# A nanobody against a chagasin domain protein, substitution by substitution

The target was a proteinase inhibitor I42 chagasin domain-containing protein from Chloroflexota: MPGSVWRITSPKANETLDGVLPIVGTADFRPEDVQFYKFELGMPRADNPNEFDWVTLGETRNTPVINGQMEWLYANGLPPGTYILRLILVQWDGNYVGQPYEVAFTIAR

The starting binder was a nanobody (VHH) of 115 residues: QVQLQESGGGLVQAGGSLRLSCAASGSIVSKAVTTWYRQAPGKQREWVATMLNEEYLLYASSVEGRFTLSRDNAKNTVYLQMNSLKPEDTAVYYCNLVYKGKEYWGQGTQVTVSS

In silico complex, binder last:
Amino acid sequence: MPGSVWRITSPKANETLDGVLPIVGTADFRPEDVQFYKFELGMPRADNPNEFDWVTLGETRNTPVINGQMEWLYANGLPPGTYILRLILVQWDGNYVGQPYEVAFTIAR
Amino acid sequence: QVQLQESGGGLVQAGGSLRLSCAASGSIVSKAVTTWYRQAPGKQREWVATMLNEEYLLYASSVEGRFTLSRDNAKNTVYLQMNSLKPEDTAVYYCNLVYKGKEYWGQGTQVTVSS
Repeated sequence: MPGSVWRITSPKANETLDGVLPIVGTADFRPEDVQFYKFELGMPRADNPNEFDWVTLGETRNTPVINGQMEWLYANGLPPGTYILRLILVQWDGNYVGQPYEVAFTIAR
Repeated sequence: QVQLQESGGGLVQAGGSLRLSCAASGSIVSKAVTTWYRQAPGKQREWVATMLNEEYLLYASSVEGRFTLSRDNAKNTVYLQMNSLKPEDTAVYYCNLVYKGKEYWGQGTQVTVSS
């Protein structure tokens, strides 16, 4: 969709995370074009850590955000490993706007 | 303020079972991330299991296949079913619940597994 902007500003890629962290960034869109945005967490698979199970994180939201908090990341409940956080804009027909914005991060303890 | 209360601990023989409960005073369990931790005397707190949502459950390798998370949203309660208990499972078990950026802890419930 022309004019749609979506990105994650915090957390930054490849950080080691802990605790309860705000997800900060932009999900800017026209409500007639985008039904909602959501976050998904890519969980590394125990049998193949290069593959991910995608789990919806938090709630879907439909109010645009520019350079603000969009959701919470609960890193304190995650076992050690490498994870992917992604931001997805979903159109009214169920298709994604462009590609998800992805940020990889690590849990050490 | 939301308060958590763990229950269901006790003394059990090795190979036995217990079900721990974590009851919240507010209607937040259905939307929260719930984690069980345990701490044996003189040891660091150890992650046991996390419920990200009803469809995605995570377990420490030391308990996988023996412990099962579940929840009852109407009772605002999360459960940890502990089967095939071992003396190494002896610890105080803590329920942790995170909702809308706020973290809540219970006071803990003692589990003692005798050989």

The site on the target combined strand residues V20, M43, D53, V55, T56, W72 and Y74 with helical N76 and G77 and loop residues E59, L78 and P79. It thus offered aliphatic and aromatic surface alongside polar and acidic groups. Numbering runs sequentially along each chain and follows no antibody scheme.

All structures and binding effects described here were computed, and none was measured. Each mutant was built on, and compared with, the best design up to that point, called the parent.

## CDR3 and the surface from target Y74 to G77

In silico, V to L at position 98, in CDR3, raised affinity for the target. The starting nanobody could not be placed reliably, whereas this mutant settled with L98 against target Y74 and N76. Leucine is a carbon longer than valine and branches farther from the backbone, which may have let it lie more comfortably against the tyrosine ring. This mutant became the parent.

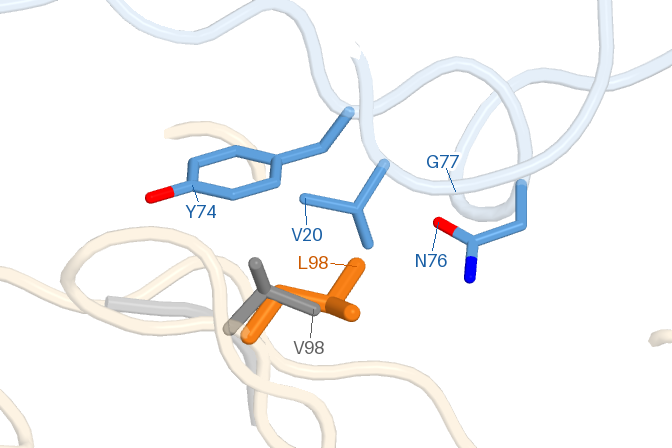
V to L at position 98 is shown with the old side chain in gray, the new one in orange, and target V20, Y74, N76 and G77 in blue. Throughout, dashed lines are the polar contacts of just the one model drawn; a bond that most other predictions lack is treated as absent in the text.

With G to S at position 101, also in CDR3, predicted affinity fell steeply. The parent's G101 made a backbone hydrogen bond to target Y74, and the mutant had no dependable binding mode. Glycine allows backbone angles and close approaches that other residues resist, so even a small side chain may have upset the loop.

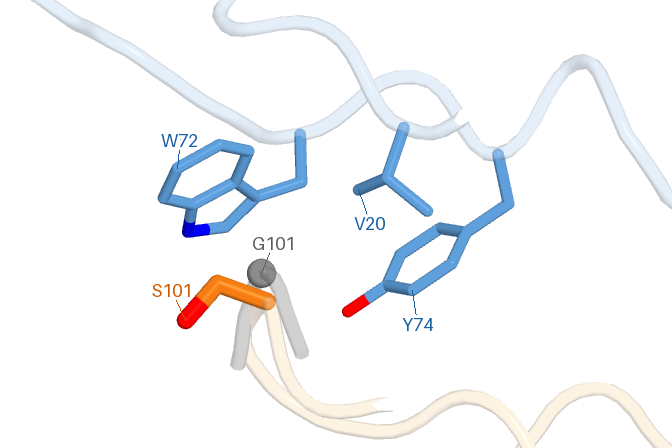
G to S at position 101 is shown beside target V20, W72 and Y74.

Against the parent, T to R at position 35 in CDR1 with T to G at position 50 in CDR2 was predicted to make a far poorer binder. Binder T35 had only grazed target G77, while T50 had hydrogen-bonded to that residue's backbone. The mutant could not be placed with confidence. Either crowding by arginine or loss of the hydroxyl at position 50 could have been responsible.

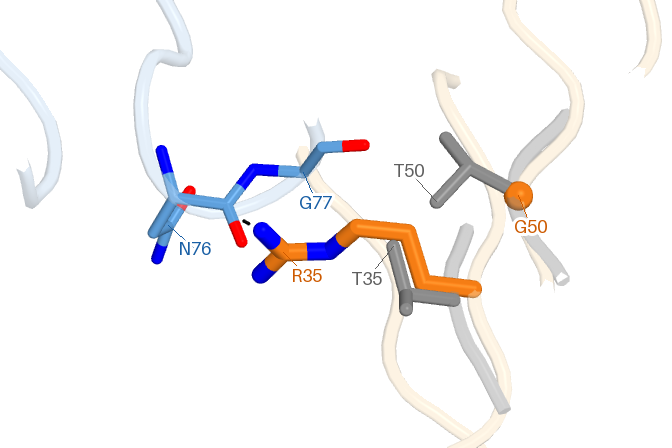
T to R at position 35 and T to G at position 50 are shown with target N76 and G77.

The mutant with L to P at position 98 showed reduced binding in the prediction. Proline still lay against target Y74 but no longer reached N76, and binder G101 lost its backbone hydrogen bond to Y74, perhaps because the ring constrained the loop. New contacts, a hydrogen bond from binder N96 to target N76 and packing of binder E103 against target V20, did not make up the difference.

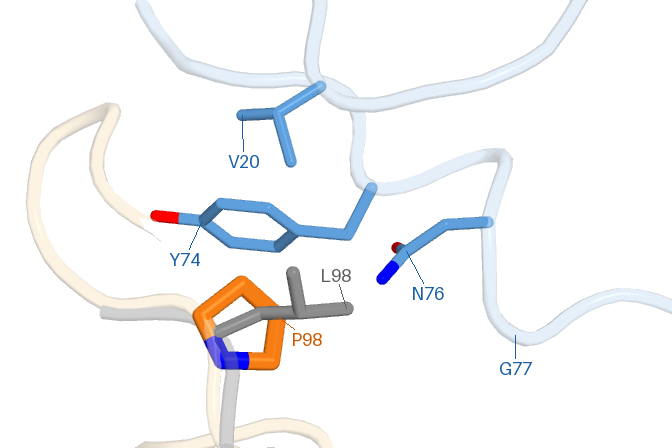
L to P at position 98 is shown among target V20, Y74, N76 and G77.

## The target's M43 patch and neighbouring Y74

The next mutant paired L to M at position 57 with L to I at position 58, both in CDR2, and was computed to bind more strongly than the parent. Binder residue 57 had no persistent contact in either form, and I58 rested on target M43 and P79 just as leucine had. Isoleucine may have fitted that nonpolar surface better, but the contacts neither explained the gain nor assigned it to one substitution. Both were carried forward in the new parent.

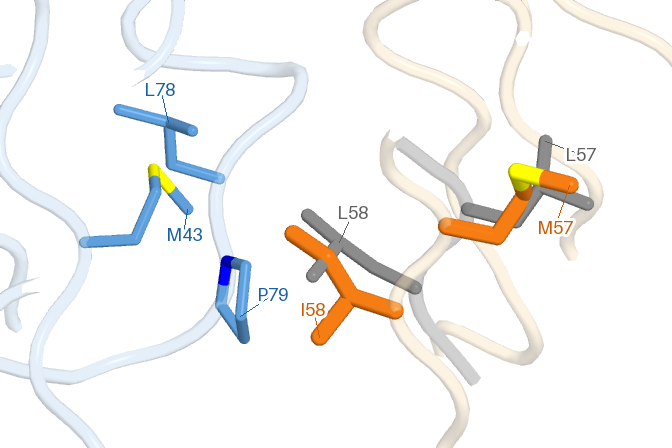
L to I at position 58 and L to M at position 57 are shown with target M43, L78 and P79.

With Y to W at position 56 in CDR2 and E to N at position 103 in CDR3, modelled affinity appeared far lower than the parent's. Binder Y56 had covered target M43, D53 and V55 and hydrogen-bonded to D53, while binder E103 had hydrogen-bonded to target N76. No convincing complex emerged for the mutant. Tryptophan lacks the phenolic hydroxyl and asparagine is shorter than glutamate, so either could have cost a polar anchor.

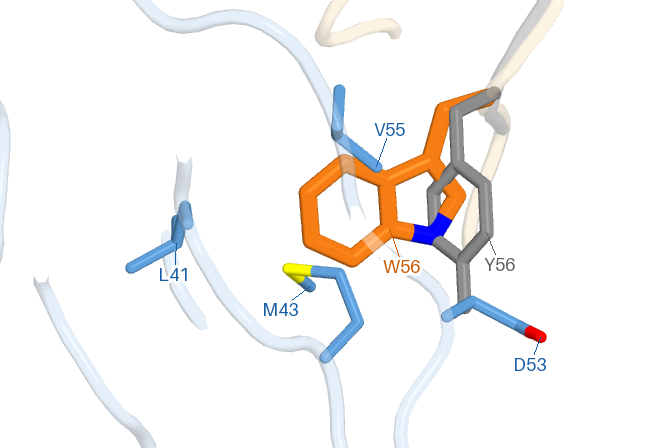
Y to W at position 56 is shown with the mutant laid onto the parent's pose, near target L41, M43, D53 and V55.

In silico, L to I at position 98 together with G to I at position 101 lowered affinity sharply. In the parent, L98 leaned on target Y74 and N76 and the backbone of G101 bonded to Y74; the mutant's placement was uncertain. Two side chains branching right beside the backbone may have been hard for CDR3 to accommodate, though their effects could not be separated.

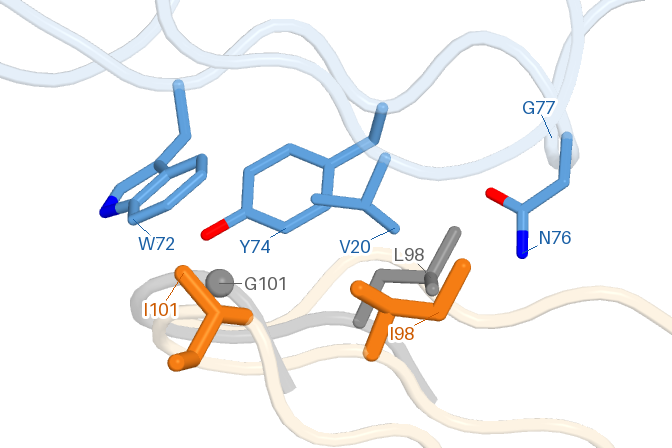
L to I at position 98 and G to I at position 101 are shown with target V20, W72, Y74, N76 and G77.

After L to F at position 52, in CDR2, expected affinity dropped a long way. Leucine had sat against target M43 and V55, and phenylalanine kept both while adding target L78. The contacts alone did not account for the loss, although a rigid, flat ring may have fitted this space less well than leucine.

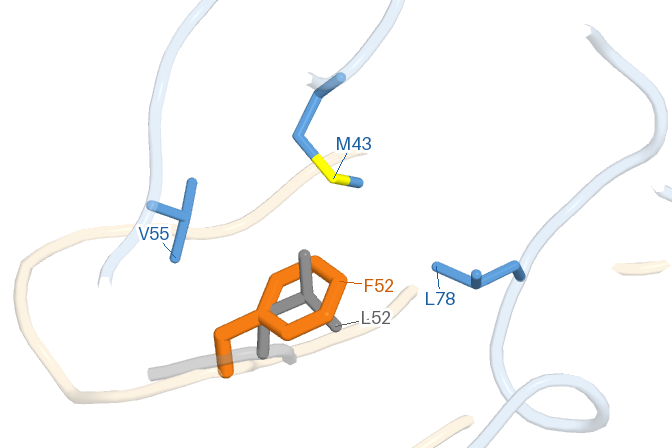
L to F at position 52 is shown beside target M43, V55 and L78.

L to W at position 52 was also predicted to leave a much poorer binder than the parent. The indole gave up target V55 and spread across target L41, M43, L57, Y74 and L78. Meanwhile binder K31 lost its salt bridge to target E59, and binder Y56 lost both its packing and its hydrogen bond with target D53. The bulk seemingly bought local contact by shifting the surrounding interface, and the parent kept its leucine.

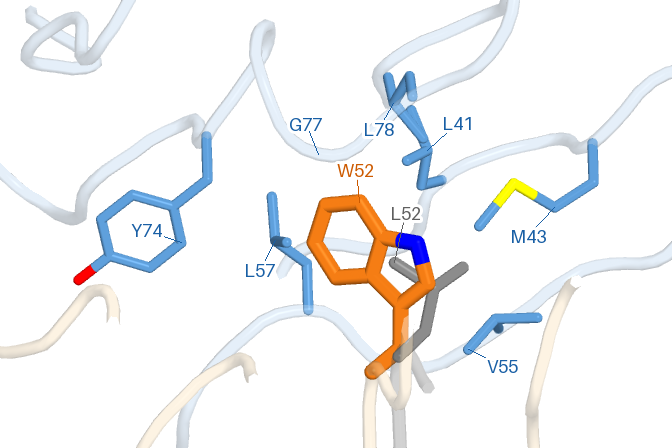
L to W at position 52 is shown among target L41, M43, V55, L57, Y74 and L78.

## Both loops around target G77 and Y74

The mutant with T to G at position 50 and Y to V at position 56 showed greatly reduced binding in the model. Glycine had no hydroxyl to bond to the backbone of target G77. Valine retained target V55 but fell short of M43 and D53, and binder L52 came away from V55. Shrinking both side chains thus removed polar and nonpolar contacts together, leaving each substitution's share unknown.

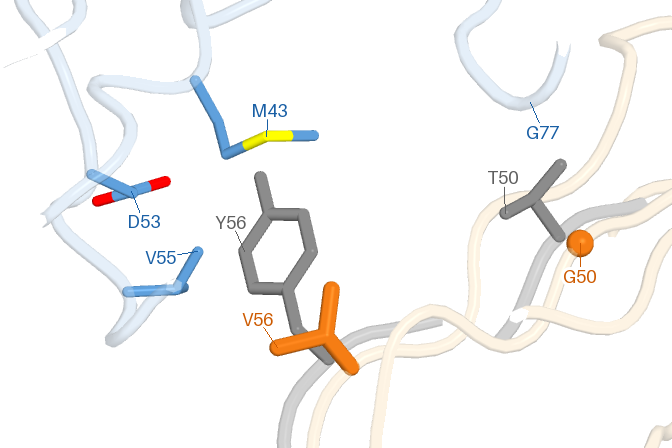
Y to V at position 56 and T to G at position 50 are shown with target M43, D53, V55 and G77.

Another mutant combined T to N at position 50 with G to V at position 101, and was computed to bind far more weakly than the parent. The original residues had hydrogen-bonded to target G77 and Y74, respectively, and without them no trustworthy arrangement was found. Asparagine is polar but presents its groups differently from threonine, while valine may have strained CDR3.

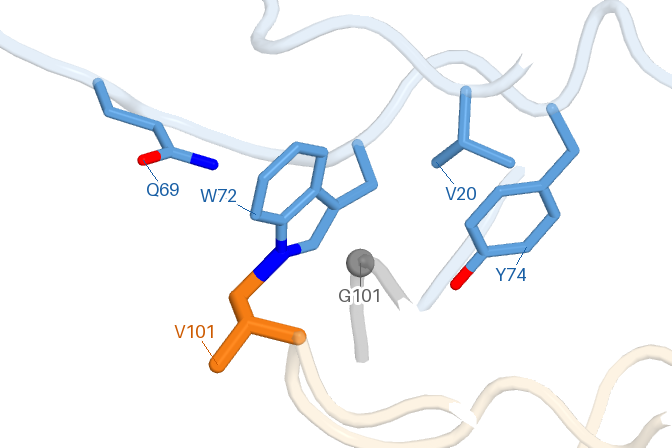
G to V at position 101 is shown beside target V20, Q69, W72 and Y74.

For E to R at position 55 in CDR2 with L to V at position 98, predicted affinity came out far below the parent's. Binder residue 55 made no lasting contact with either charge. Valine touched target V20 and Y74 but left N76. Although binder T50 gained packing against target G77, the hydrogen bonds from binder Y56 to target D53 and binder G101 to target Y74 disappeared. This agreed with the earlier preference for leucine over valine, though the charge reversal may also have mattered.

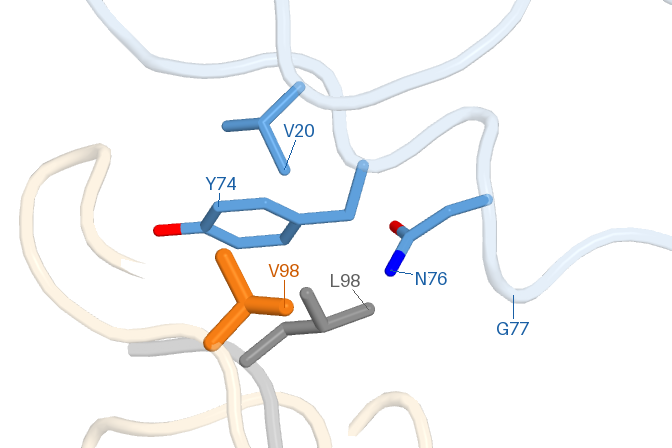
L to V at position 98 is shown with target V20, Y74, N76 and G77.

In silico, T to Q at position 35 with L to Y at position 98 lowered affinity. Glutamine only brushed target N76 and G77. Tyrosine kept leucine's partners, reached target V20 and hydrogen-bonded to N76. However, binder K31 lost its salt bridge to target E59, and binder Y56 and E103 lost their hydrogen bonds to target D53 and N76, respectively. Those losses apparently outweighed the local gains.

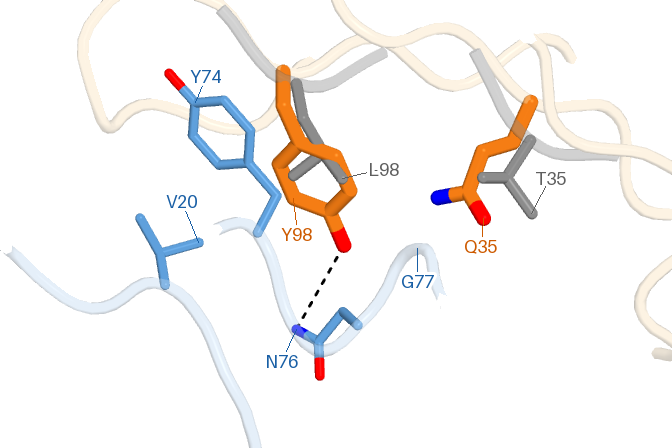
L to Y at position 98 and T to Q at position 35 are shown with target V20, Y74, N76 and G77.

With T to Y at position 50 and E to Q at position 103, expected affinity decreased greatly. Tyrosine lay over target G77 and L78 and bonded to the backbone of Y74 instead of G77, while glutamine lost glutamate's hold on target N76. In the binder's framework, Y37 lost its hydrogen bond to the N76 backbone and W47 left target P79. Binder L52 also left target M43, though binder K31 gained packing on target E59. Such scattered changes suggested that the nanobody had shifted on the site.

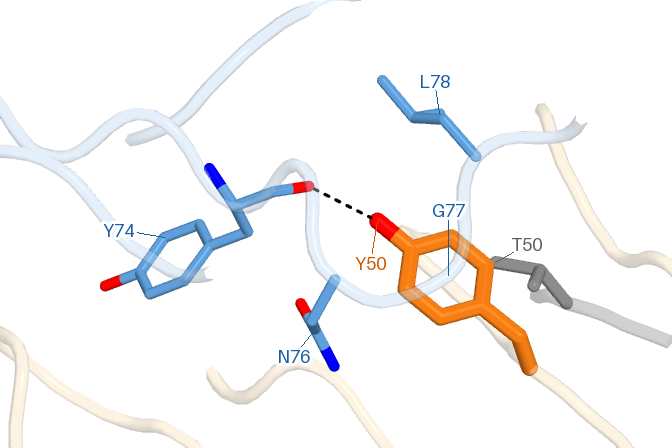
T to Y at position 50 is shown beside target Y74, N76, G77 and L78.

## The flanks at target W72, V20 and P79

Against the parent, K to P at position 100, in CDR3, was predicted to give a far poorer binder. Proline met target W72, but the backbone hydrogen bonds to target Y74 from binder positions 100 and 101 both vanished. Proline has no amide hydrogen and restricts the backbone, either of which could explain that. Binder T50 and L98 gained packing on target G77 and V20, respectively, while binder L52 left target V55 and binder Y56 lost its hydrogen bond to target D53.

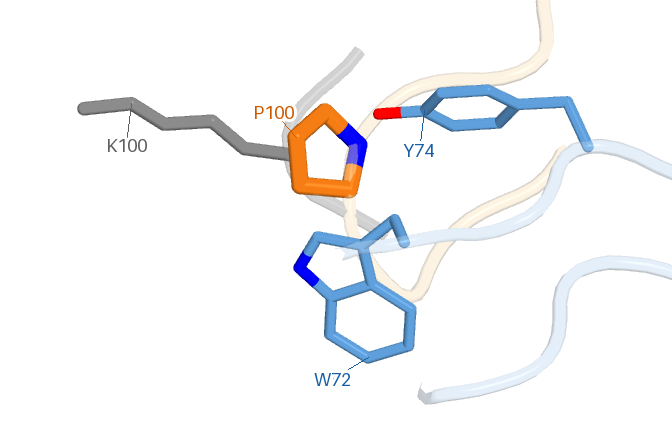
K to P at position 100 is shown with target W72 and Y74.

The mutant with T to N at position 50 and I to Y at position 58 showed much weaker predicted binding. In the parent, T50 bonded to the backbone of target G77 and I58 rested on target M43 and P79; the mutant had no well-defined position on the target. Altered hydrogen-bond geometry and an oversized ring were both plausible causes.

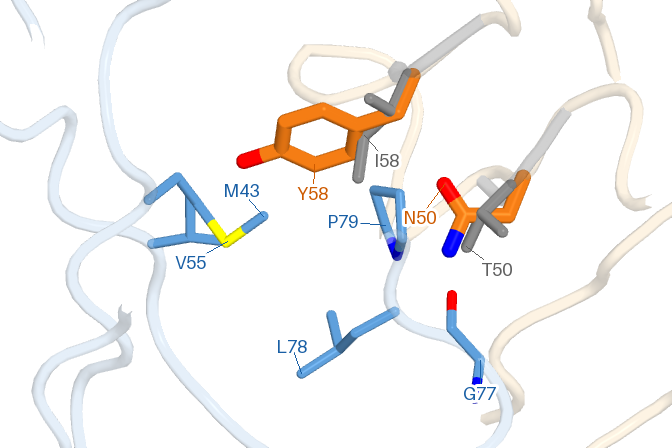
I to Y at position 58 and T to N at position 50 are shown with the mutant laid onto the parent's pose, near target M43, V55, G77, L78 and P79.

L to M at position 98 gave a mutant computed to bind more strongly than the parent. Methionine kept target Y74 and N76 and extended to V20. Binder T50 gained packing against target G77, while binder L52 slipped off target V55. Valine and tyrosine had also reached V20 in poorer double mutants, so the advantage may have been that a flexible, unbranched chain got there with the surrounding hydrogen bonds intact. This mutant became the parent.

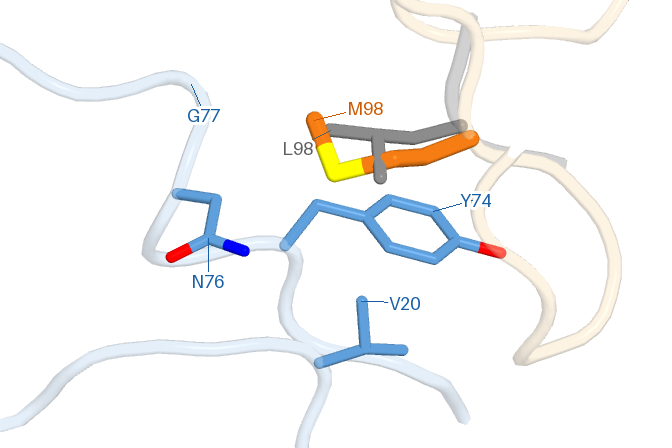
L to M at position 98 is shown among target V20, Y74, N76 and G77.

With I to E at position 58, modelled affinity appeared lower than that of the new parent. Isoleucine had lain against target M43 and P79, whereas glutamate only skimmed M43. Nearby, binder Y56 lost its packing and hydrogen bond with target D53. A carboxylate is costly to take out of water and probably found little compensation on this nonpolar patch.

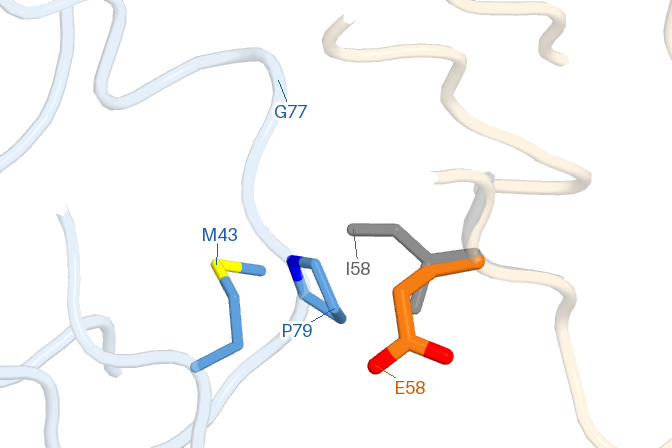
I to E at position 58 is shown beside target M43, G77 and P79.

In silico, G to V at position 101 lowered affinity severely. Valine touched target W72, but the backbone hydrogen bond to target Y74 was gone. Since serine alone had also been very costly, the loop probably depended on glycine's small size or conformational freedom, whatever the polarity of the replacement.

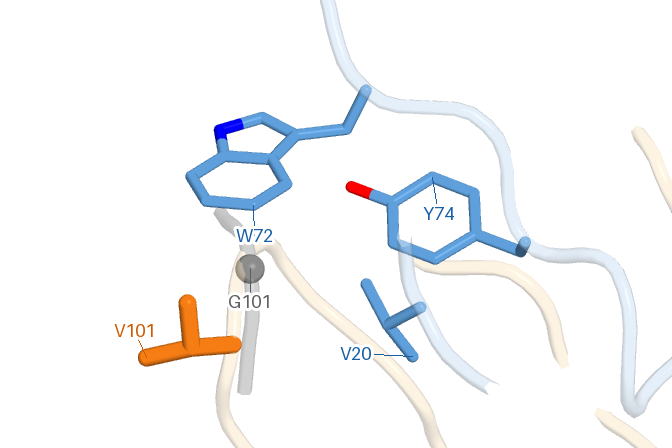
G to V at position 101 is shown with target V20, W72 and Y74.

## The whole interface

The best design carried L to M at position 57, L to I at position 58 and V to M at position 98, the last by way of leucine. It was predicted to bind far better than the starting nanobody, and its interface was modelled with confidence.

Its sequence was: QVQLQESGGGLVQAGGSLRLSCAASGSIVSKAVTTWYRQAPGKQREWVATMLNEEYMIYASSVEGRFTLSRDNAKNTVYLQMNSLKPEDTAVYYCNLMYKGKEYWGQGTQVTVSS

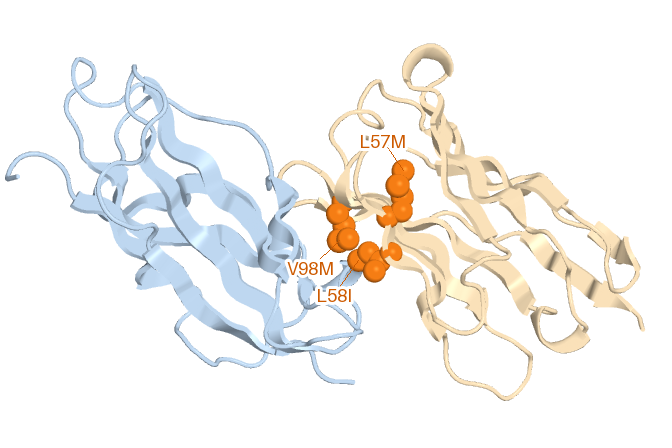
The whole final complex is shown with the target in pale blue, the binder in pale orange, and the side chains that differ from the start as orange spheres.

Around target Y74, the predictions favored a flexible nonpolar side chain at binder position 98, methionine ahead of leucine, with binder V33 also against the tyrosine. They favored a CDR3 backbone free to hydrogen-bond to Y74 from positions 100 and 101, which meant avoiding proline at 100 and keeping glycine at 101.

Around target M43 and P79, they favored medium aliphatic side chains on the binder, L52 and I58, supported by framework W47 and by Y56, which supplied both a ring for packing and a hydrogen bond to target D53. Binder M57 arrived together with I58 and had no evident role at the interface. The preferred design also held the backbone of target G77 through the small, polar T50, target N76 through binder Y37 and E103, and target E59 through binder K31, although none of these binder residues was changed on its own.

The predictions disfavored aromatic rings at binder position 52, glutamate at 58, and proline or valine at 98. More generally, they favored added packing that left the existing hydrogen bonds and salt bridge in place, and every mutant that gained contacts at their expense was predicted to bind less well.